Substitutions in a nanobody modelled against a PadR family regulator

The target is a bacterial DNA-binding transcriptional regulator of the PadR family, or possibly one domain of it.

Target sequence: MNYMRTLKYAILGLLNREPLTGYDIAREFKKDLGEFWTATHSQIYPELKKLLAEGLIVFEVQISGEVLEKKLYSITGQGQKEFLTWLKKDEPMEPTPKDIFRLRMYFSNYMDSATRLQLLEHQLQQHKDRLSHLQTNMLRYDSVPPLESDTFGDYLVLDGAIIREKATIQWLENFIAYCRK

Starting nanobody, numbered sequentially along the chain: QVKLEESGGGLVQAGGSLRLSCAASERTFSYSSMAWFRQAPGAEREFVAVIGARYGGTYYADSVKGRFTISRDNAKVTVYLQMNNLKREDTAVYFCAVARRGSWYYFFEEEYYWGQGTQVTVSS

The predicted pose of the binder on its target:
Amino acid sequence: MNYMRTLKYAILGLLNREPLTGYDIAREFKKDLGEFWTATHSQIYPELKKLLAEGLIVFEVQISGEVLEKKLYSITGQGQKEFLTWLKKDEPMEPTPKDIFRLRMYFSNYMDSATRLQLLEHQLQQHKDRLSHLQTNMLRYDSVPPLESDTFGDYLVLDGAIIREKATIQWLENFIAYCRK
Amino acid sequence: QVKLEESGGGLVQAGGSLRLSCAASERTFSYSSMAWFRQAPGAEREFVAVIGARYGGTYYADSVKGRFTISRDNAKVTVYLQMNNLKREDTAVYFCAVARRGSWYYFFEEEYYWGQGTQVTVSS
């Protein structure tokens, strides 16, 4: 039984750091966390409701300026225990995700040479653009953050993403080179 | 070795105000949650307020909501507690605390570094 409410644990992990509004939680999914864990407003707020009902979080009404009331969510002791228990689990690696482009290239011997090269070059450029974006984001770090800091996780995810993009670019360049011989 | 230096305690009349400060010795604590706890004579240490490092999210014990304000200055690695409308039941030793792992672990006291405390006494 490997499917779970994994969004539950992402939210609990964010709230383990500090109290957050729903807006702040959504913002975290648009930063480095969002590079590998997607969540929308329509997914986040129902999960917050479930966590409240389970006693894993609480909220207080916070007045932000004169116009908006916002709920400030906090993890409870029960929520923190449940998060830490989940965090420590040693589980087998997950199956390789499906990749439509990889499937197309697996059967690419049925394409004409010009079409195959065009697809490879378009994909290569997209990965190069993504690497450039990730490297720009890396500039916010002067050095590796302290291991115990919350910021270390942000760095770790970004570092891994950069390594993976470089590897994918190398694979695509090798493939293009094969096609041009 | 962590050093936390509290200051700003003292004697104040009920209804008065005090501002506590706590400076942390290491810059890396600018990435950590910082908190205030207090201990009245004959009582267990109790949570007062905490402030996060990333968004400055705050959480207060019910007994101090609306009267106390926690804030931080990351450049000075310092946390503050502004205490307004003080009551006799606020009399306690106030302890500064910094999370050992940069995260919110106020339910696990072993996960904090602790200051020596500063006395706040509220007279009638």
């Amino acid at each position: 039984m490997n499917y779970m409410r994994t969004l539950k644990y992402a939210i609990l992990g964010l709230l383990n750091r500090e109290p957050l509004t729903g807006y702040d939680i959504a913002r975290e999914f648009k930063k480095d966390l969002g590079e590998f864990w997607t969540a929308t407003h329509s997914q986040i707020y129902p999960e917050l409701k479930k966590l409240l009902a389970e006693g894993l979080i609480v909220f207080e009404v916070q007045i932000s300026g004169e116009v908006l009331e916002k709920k400030l969510y906090s993890i409870t002791g029960q929520g923190q225990k449940e998060f830490l228990t989940w965090l420590k689990k040693d589980e087998p690696m997950e199956p390789t995700p499906k990749d439509i482009f990889r499937l197309r290239m697996y059967f690419s011997n049925y394409m004409d040479s010009a079409t195959r090269l065009q697809l490879l070059e378009h994909q290569l450029q997209q990965h190069k653009d993504r690497l450039s974006h990730l490297q720009t984001n890396m500039l916010r770090y002067d050095s590796v953050p302290p291991l115990e800091s919350d910021t270390f996780g942000d760095y770790l995810v970004l570092d891994g993403a950069i390594i993976r993009e470089k590897a994918t670019i190398q694979w695509l360049e090798n493939f293009i080179a094969y096609c041009r011989k | 070795q962590v050093k936390l230096e509290e200051s700003g305690g003292g004697l104040v009349q009920a209804g008065g105000s005090l501002r506590l400060s706590c400076a942390a010795s290491e810059r890396t604590f600018s990435y950590s949650s910082m908190a205030w706890f207090r201990q009245a004579p004959g009582a267990e240490r109790e949570f007062v307020a905490v402030i996060g490092a990333r968004y400055g999210g705050t959480y207060y014990a019910d007994s101090v909501k609306g009267r106390f304000t926690i804030s931080r200055d990351n450049a000075k690695v310092t946390v503050y507690l502004q205490m307004n409308n003080l009551k006799r039941e606020d009399t306690a030793v106030y302890f500064c605390a910094v999370a050992r792992r940069g995260s919110w672990y106020y339910f696990f006291e072993e996960e904090y570094y602790w200051g020596q405390g500063t006395q706040v006494t509220v007279s009638s």

Every structure and effect described here comes from a computational prediction of the interface, and none is measured.

The first round makes Gly102Ser in the nanobody's CDR3, and the variant comes out behind the starting design in the prediction. Gly102 lies at the edge of contact with the target's Glu148 and Asp150, whereas the serine variant cannot be placed reliably. This position may need the small size or backbone freedom of glycine.

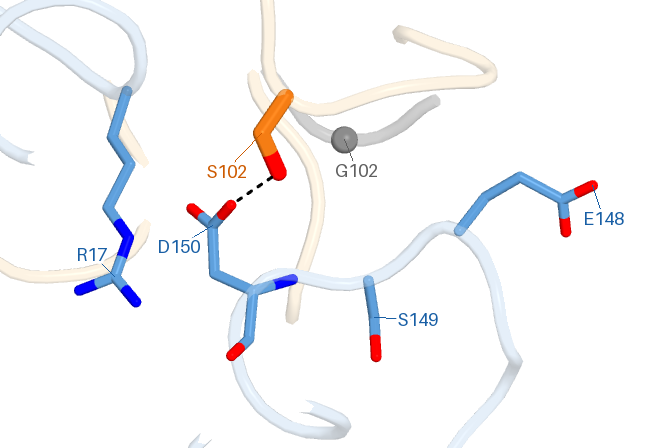
Gly102Ser near the target's Glu148, Ser149 and Asp150, with the old side chain gray, the new one orange and target residues blue. Only one of the repeated predictions is pictured each time, with dashes for its possible hydrogen bonds; the text goes by what most predictions agree on, which may be fewer bonds.

Round two tries the neighbouring Arg101Gly, which also falls behind the start. Arg101 only grazes the target's Glu148, Ser149 and Asp150, yet without it the predicted placement becomes uncertain. Its positive charge plausibly suits this acidic loop, and glycine may also loosen CDR3.

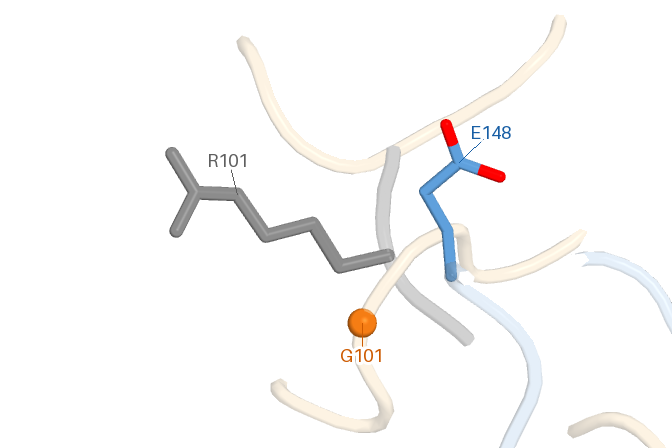
Arg101Gly beside the target's Glu148.

In round three, Tyr55Gly, Thr58Arg and Tyr59Thr together put the design behind in the prediction. Within CDR2, Tyr55 rests against the target's Glu18, Leu20 and Asp24 and hydrogen-bonds to Glu28 and Lys31. Thr58 makes marginal contact, and Tyr59 meets the target's Ser74. The variant has no dependable binding mode, perhaps because both rings are gone, although the three effects cannot be separated.

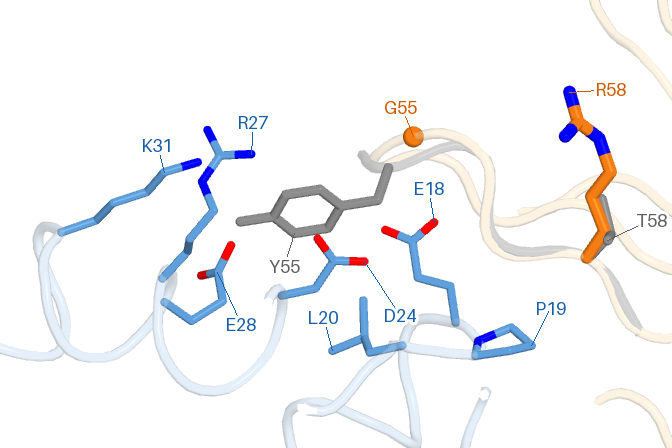
Tyr55Gly and Thr58Arg near the target's Glu18, Asp24 and Glu28, with the variant overlaid on the earlier pose.

Round four pairs Tyr59Phe with Trp104Arg and likewise comes out behind. Trp104 in CDR3 lies against the target's Arg17 and Pro19, while its backbone bonds to Asn16 and Gln80. The new complex is too uncertain to interpret, but a flexible, charged arginine may replace that broad ring poorly.

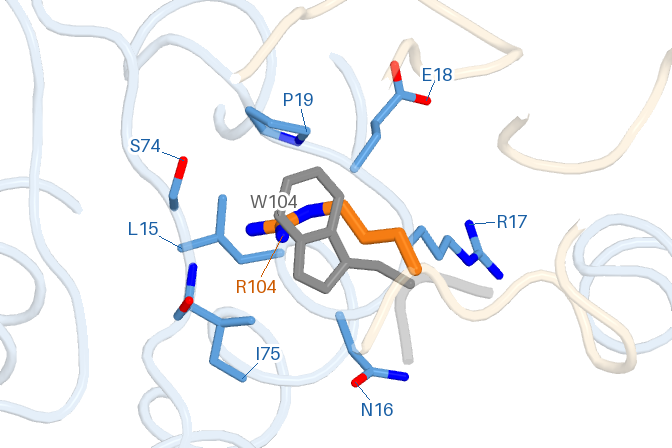
Trp104Arg near the target's Asn16, Arg17 and Pro19.

Ser32Phe and Tyr59Phe, in round five, come out ahead in the prediction and are carried forward as the current lead. Ser32 in CDR1 has no persistent contact, whereas phenylalanine reaches the target's Pro146, Glu148 and Ser149. Phe59 keeps the contact with the target's Ser74, so the tyrosine hydroxyl seems dispensable. The added CDR1 packing may help, but neither substitution is tested alone.

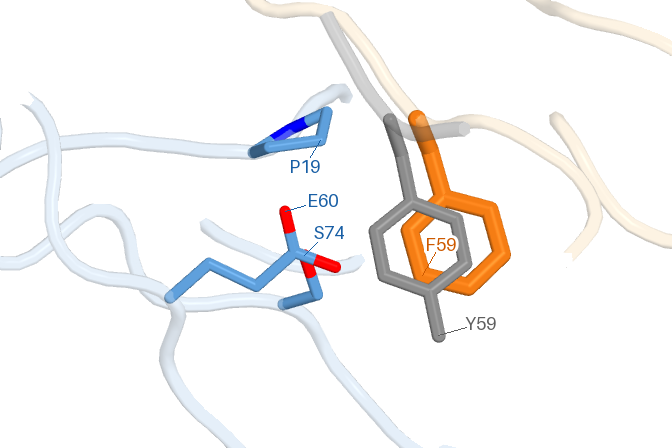
Tyr59Phe near the target's Pro19, Glu60 and Ser74.

Round six combines Tyr55Arg, Gly57Ser and Ser103Gly, and moves ahead of the current lead, replacing it. Arg55 trades the tyrosine's broad contacts for a salt bridge with the target's Glu18, which the nanobody's Arg54 now also pairs with. Position 57 loses its backbone bond to that glutamate. Gly103 stops packing against the target's Arg17 but keeps the backbone bond to Asp150, while the nanobody's Trp104 gains a backbone bond to Arg17. Charge pairing or a closer CDR3 fit could each contribute.

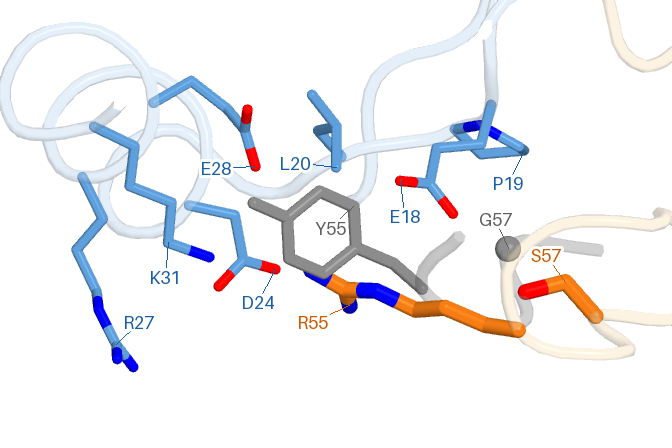
Tyr55Arg and Gly57Ser near the target's Glu18, Asp24 and Glu28.

With Gly102Ser and Tyr105Leu, round seven comes out behind the current lead. Ser102 preserves glycine's backbone bond to the target's Glu148 and adds contacts with Ser149 and Asp150. However, the nanobody's Gly103 loses its bond to Asp150, and Leu105 lacks the backbone bond that Tyr105 makes to the target's Gln80. The serine may gain its contacts at its neighbour's expense.

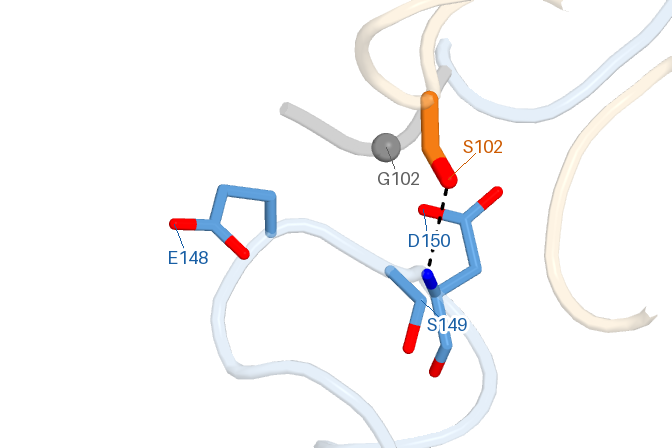
Gly102Ser beside the target's Glu148, Ser149 and Asp150.

Round eight introduces Phe32Tyr, Arg101Gly and Tyr106Phe, and the prediction puts it far behind. In the current lead, Phe32 and Arg101 both lean on the target's Glu148, and Tyr106 meets its Gln80. The variant has no credible placement. Losing Arg101 is a plausible cause given round two, though the hydroxyl changes may contribute.

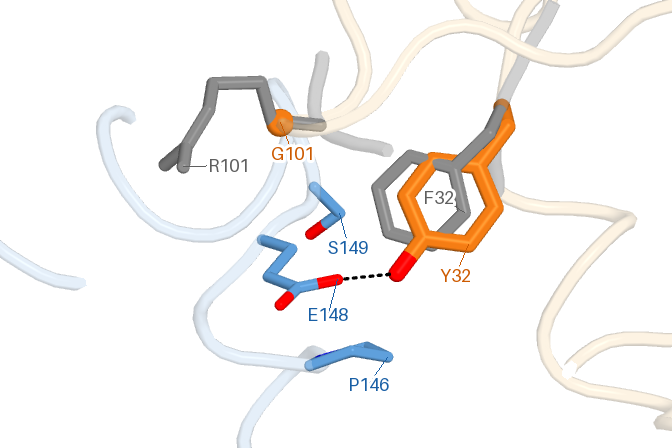
Phe32Tyr and Arg101Gly near the target's Pro146, Glu148 and Ser149.

Round nine restores two starting residues through Phe32Ser and Arg55Tyr and comes out about level, leaving the current lead in place. Ser32 gives up the target's Glu148 and Ser149, although the nanobody's Tyr31 picks up Glu148. Tyr55 still touches the target's Glu18, without the salt bridge. Phe32 and Arg55 therefore seem less necessary than their contacts suggest, and the earlier gains may owe something to positions 57, 59 or 103.

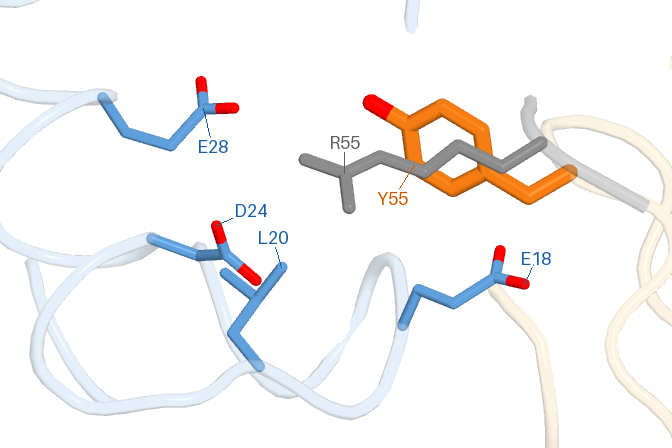
Arg55Tyr near the target's Glu18, Leu20, Asp24 and Glu28.

Gly102Val and Gly103Asn leave round ten behind in the prediction. The glycines' backbone bonds to the target's Glu148 and Asp150 disappear and the nanobody shifts, with Val102 just reaching the target's Asn16 and Asn103 bonding to its Gln80. The nanobody's Trp104 also loses its bond to Asn16. Larger side chains probably keep this turn from seating as before.

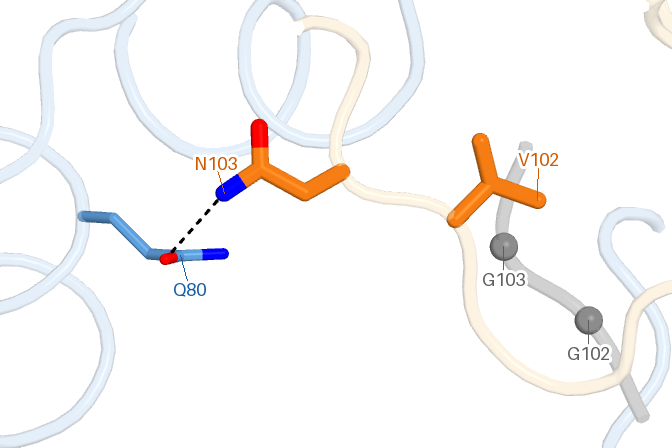
Gly102Val and Gly103Asn with the target's Gln80, the old nanobody overlaid on the new pose.

In round eleven, Ser57Asn and Phe107Leu make no clear predicted difference and are not retained. Asn57 meets the target's Pro19, where serine only brushes Glu18. Leu107 loses the phenylalanine's contacts with the target's Thr76, Gly77 and Gln80. Either that patch contributes little or gains around CDR2 offset its loss.

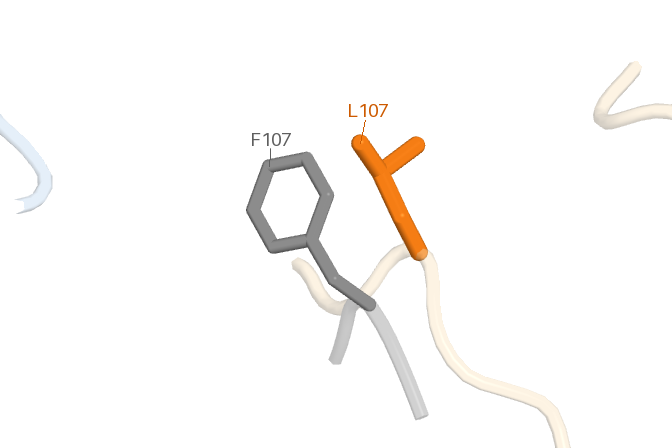
Phe107Leu with the old nanobody overlaid on the new pose and no target residue close enough to draw.

Round twelve makes Gly52Met alone, which comes out ahead in the prediction and becomes the current lead. Glycine at this CDR2 position has no lasting contact, while methionine packs against the target's Glu18. Its flexible, nonpolar side chain probably fills space beside the glutamate's carbon chain. The nanobody's Arg54 loses its salt bridge to Glu18 but gains contact with the target's Asp150, and Arg55 reaches the target's Asp24.

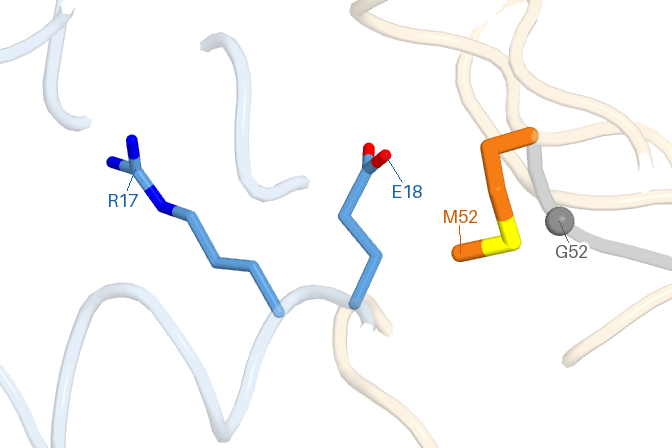
Gly52Met beside the target's Arg17 and Glu18.

Phe59Tyr with Trp104Arg, in round thirteen, falls behind the current lead. Tyr59 gains a hydrogen bond to the target's Glu18 but leaves Leu72. Arg104 retains the tryptophan's contacts with the target's Asn16, Glu18 and Pro19 and adds a bond to the Ile75 backbone. Meanwhile, the nanobody's Arg55 loses contact with the target's Asp24 and its salt bridge to Glu28. The new polar bonds apparently do not repay these losses.

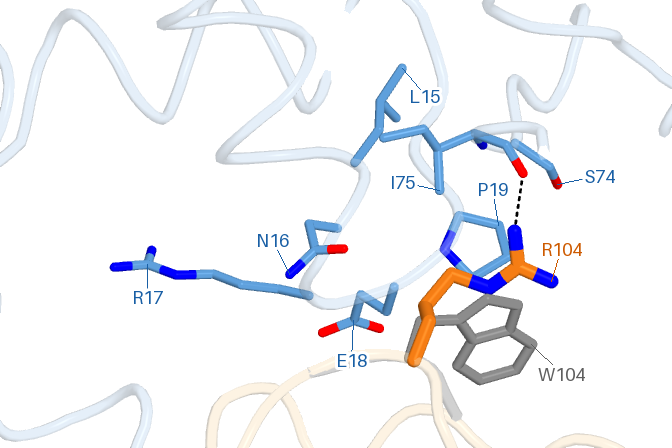
Trp104Arg near the target's Asn16, Glu18, Pro19 and Ile75.

Round fourteen brings together Met52Arg, Phe59Met and Gly102Tyr, and lands far behind in the prediction. It alters the residues that meet the target's Glu18, its Pro19 and Leu72, and its Glu148, respectively, and no reliable complex emerges. A bulky ring at 102 fits the pattern of earlier setbacks there, but cannot be blamed alone.

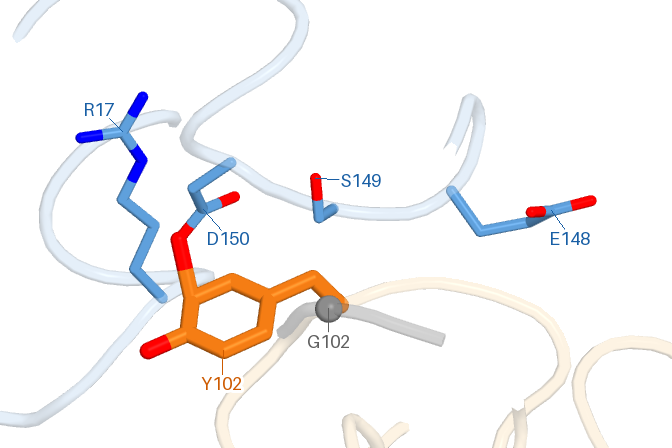
Gly102Tyr near the target's Arg17, Glu148, Ser149 and Asp150.

Round fifteen combines Trp104Arg, Glu111Tyr and Tyr112Asp, comes out roughly even and is not kept. Positions 111 and 112 make no steady contact before or after. The nanobody shifts, taking residue 104 from the target's Asn16, Glu18 and Pro19 to Ile75, Thr76, Gly77 and Gln80. Gly102 and Gly103 find new backbone partners in the target's Arg17 and Asn16. Arginine thus seems tolerable here through a different fit, though no variant containing it comes out ahead.

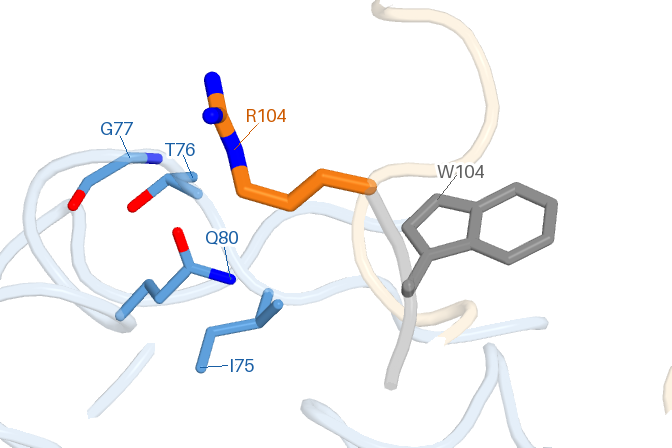
Trp104Arg near the target's Ile75, Thr76, Gly77 and Gln80, with the old nanobody overlaid on the new pose.

The best design overall is that of round twelve, carrying Ser32Phe, Gly52Met, Tyr55Arg, Gly57Ser, Tyr59Phe and Ser103Gly. It comes out far ahead of the start in the prediction, with moderate confidence in its modelled interface.

Final sequence: QVKLEESGGGLVQAGGSLRLSCAASERTFSYFSMAWFRQAPGAEREFVAVIMARRGSTFYADSVKGRFTISRDNAKVTVYLQMNNLKREDTAVYFCAVARRGGWYYFFEEEYYWGQGTQVTVSS

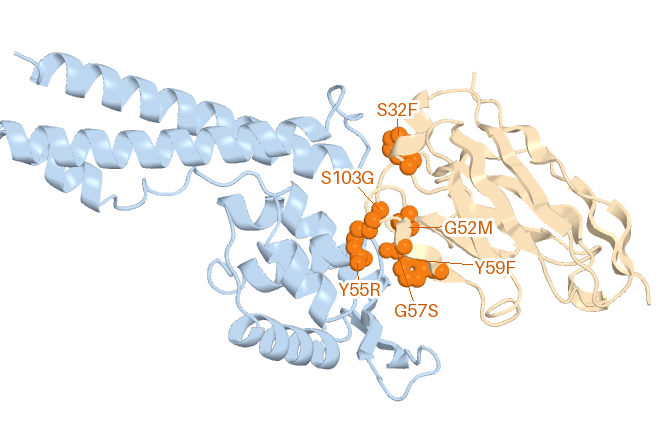
The whole final complex, with the target pale blue, the nanobody pale orange and side chains that differ from the start as orange spheres.

Against this target, the predictions favor a binder that spans the stretch from Asn16 to Leu20 and the loop from Pro145 to Asp150. On the nanobody, they favor methionine at 52 against the target's Glu18, the only gain traced to a single substitution, with phenylalanine at 59 and tryptophan at 104 against the target's Pro19. Arg54 and Arg55 complement the target's acidic Glu18, Asp24, Glu28 and Asp154, although tyrosine also serves at 55. Tyr31 and Phe32 cover the region around the target's Pro146, but the ring at 32 appears optional.

In CDR3, the predictions favor arginine at 101 beside the target's Glu148, followed by glycines at 102 and 103 whose backbones bond to the target's Glu148 and Asp150. The changes to avoid are removing Arg101 and adding a side chain at 102, since every variant with either comes out behind. Stripping both CDR2 rings at 55 and 59 also looks unfavorable, and extra hydrogen bonds offer no predicted advantage when neighbouring contacts are lost.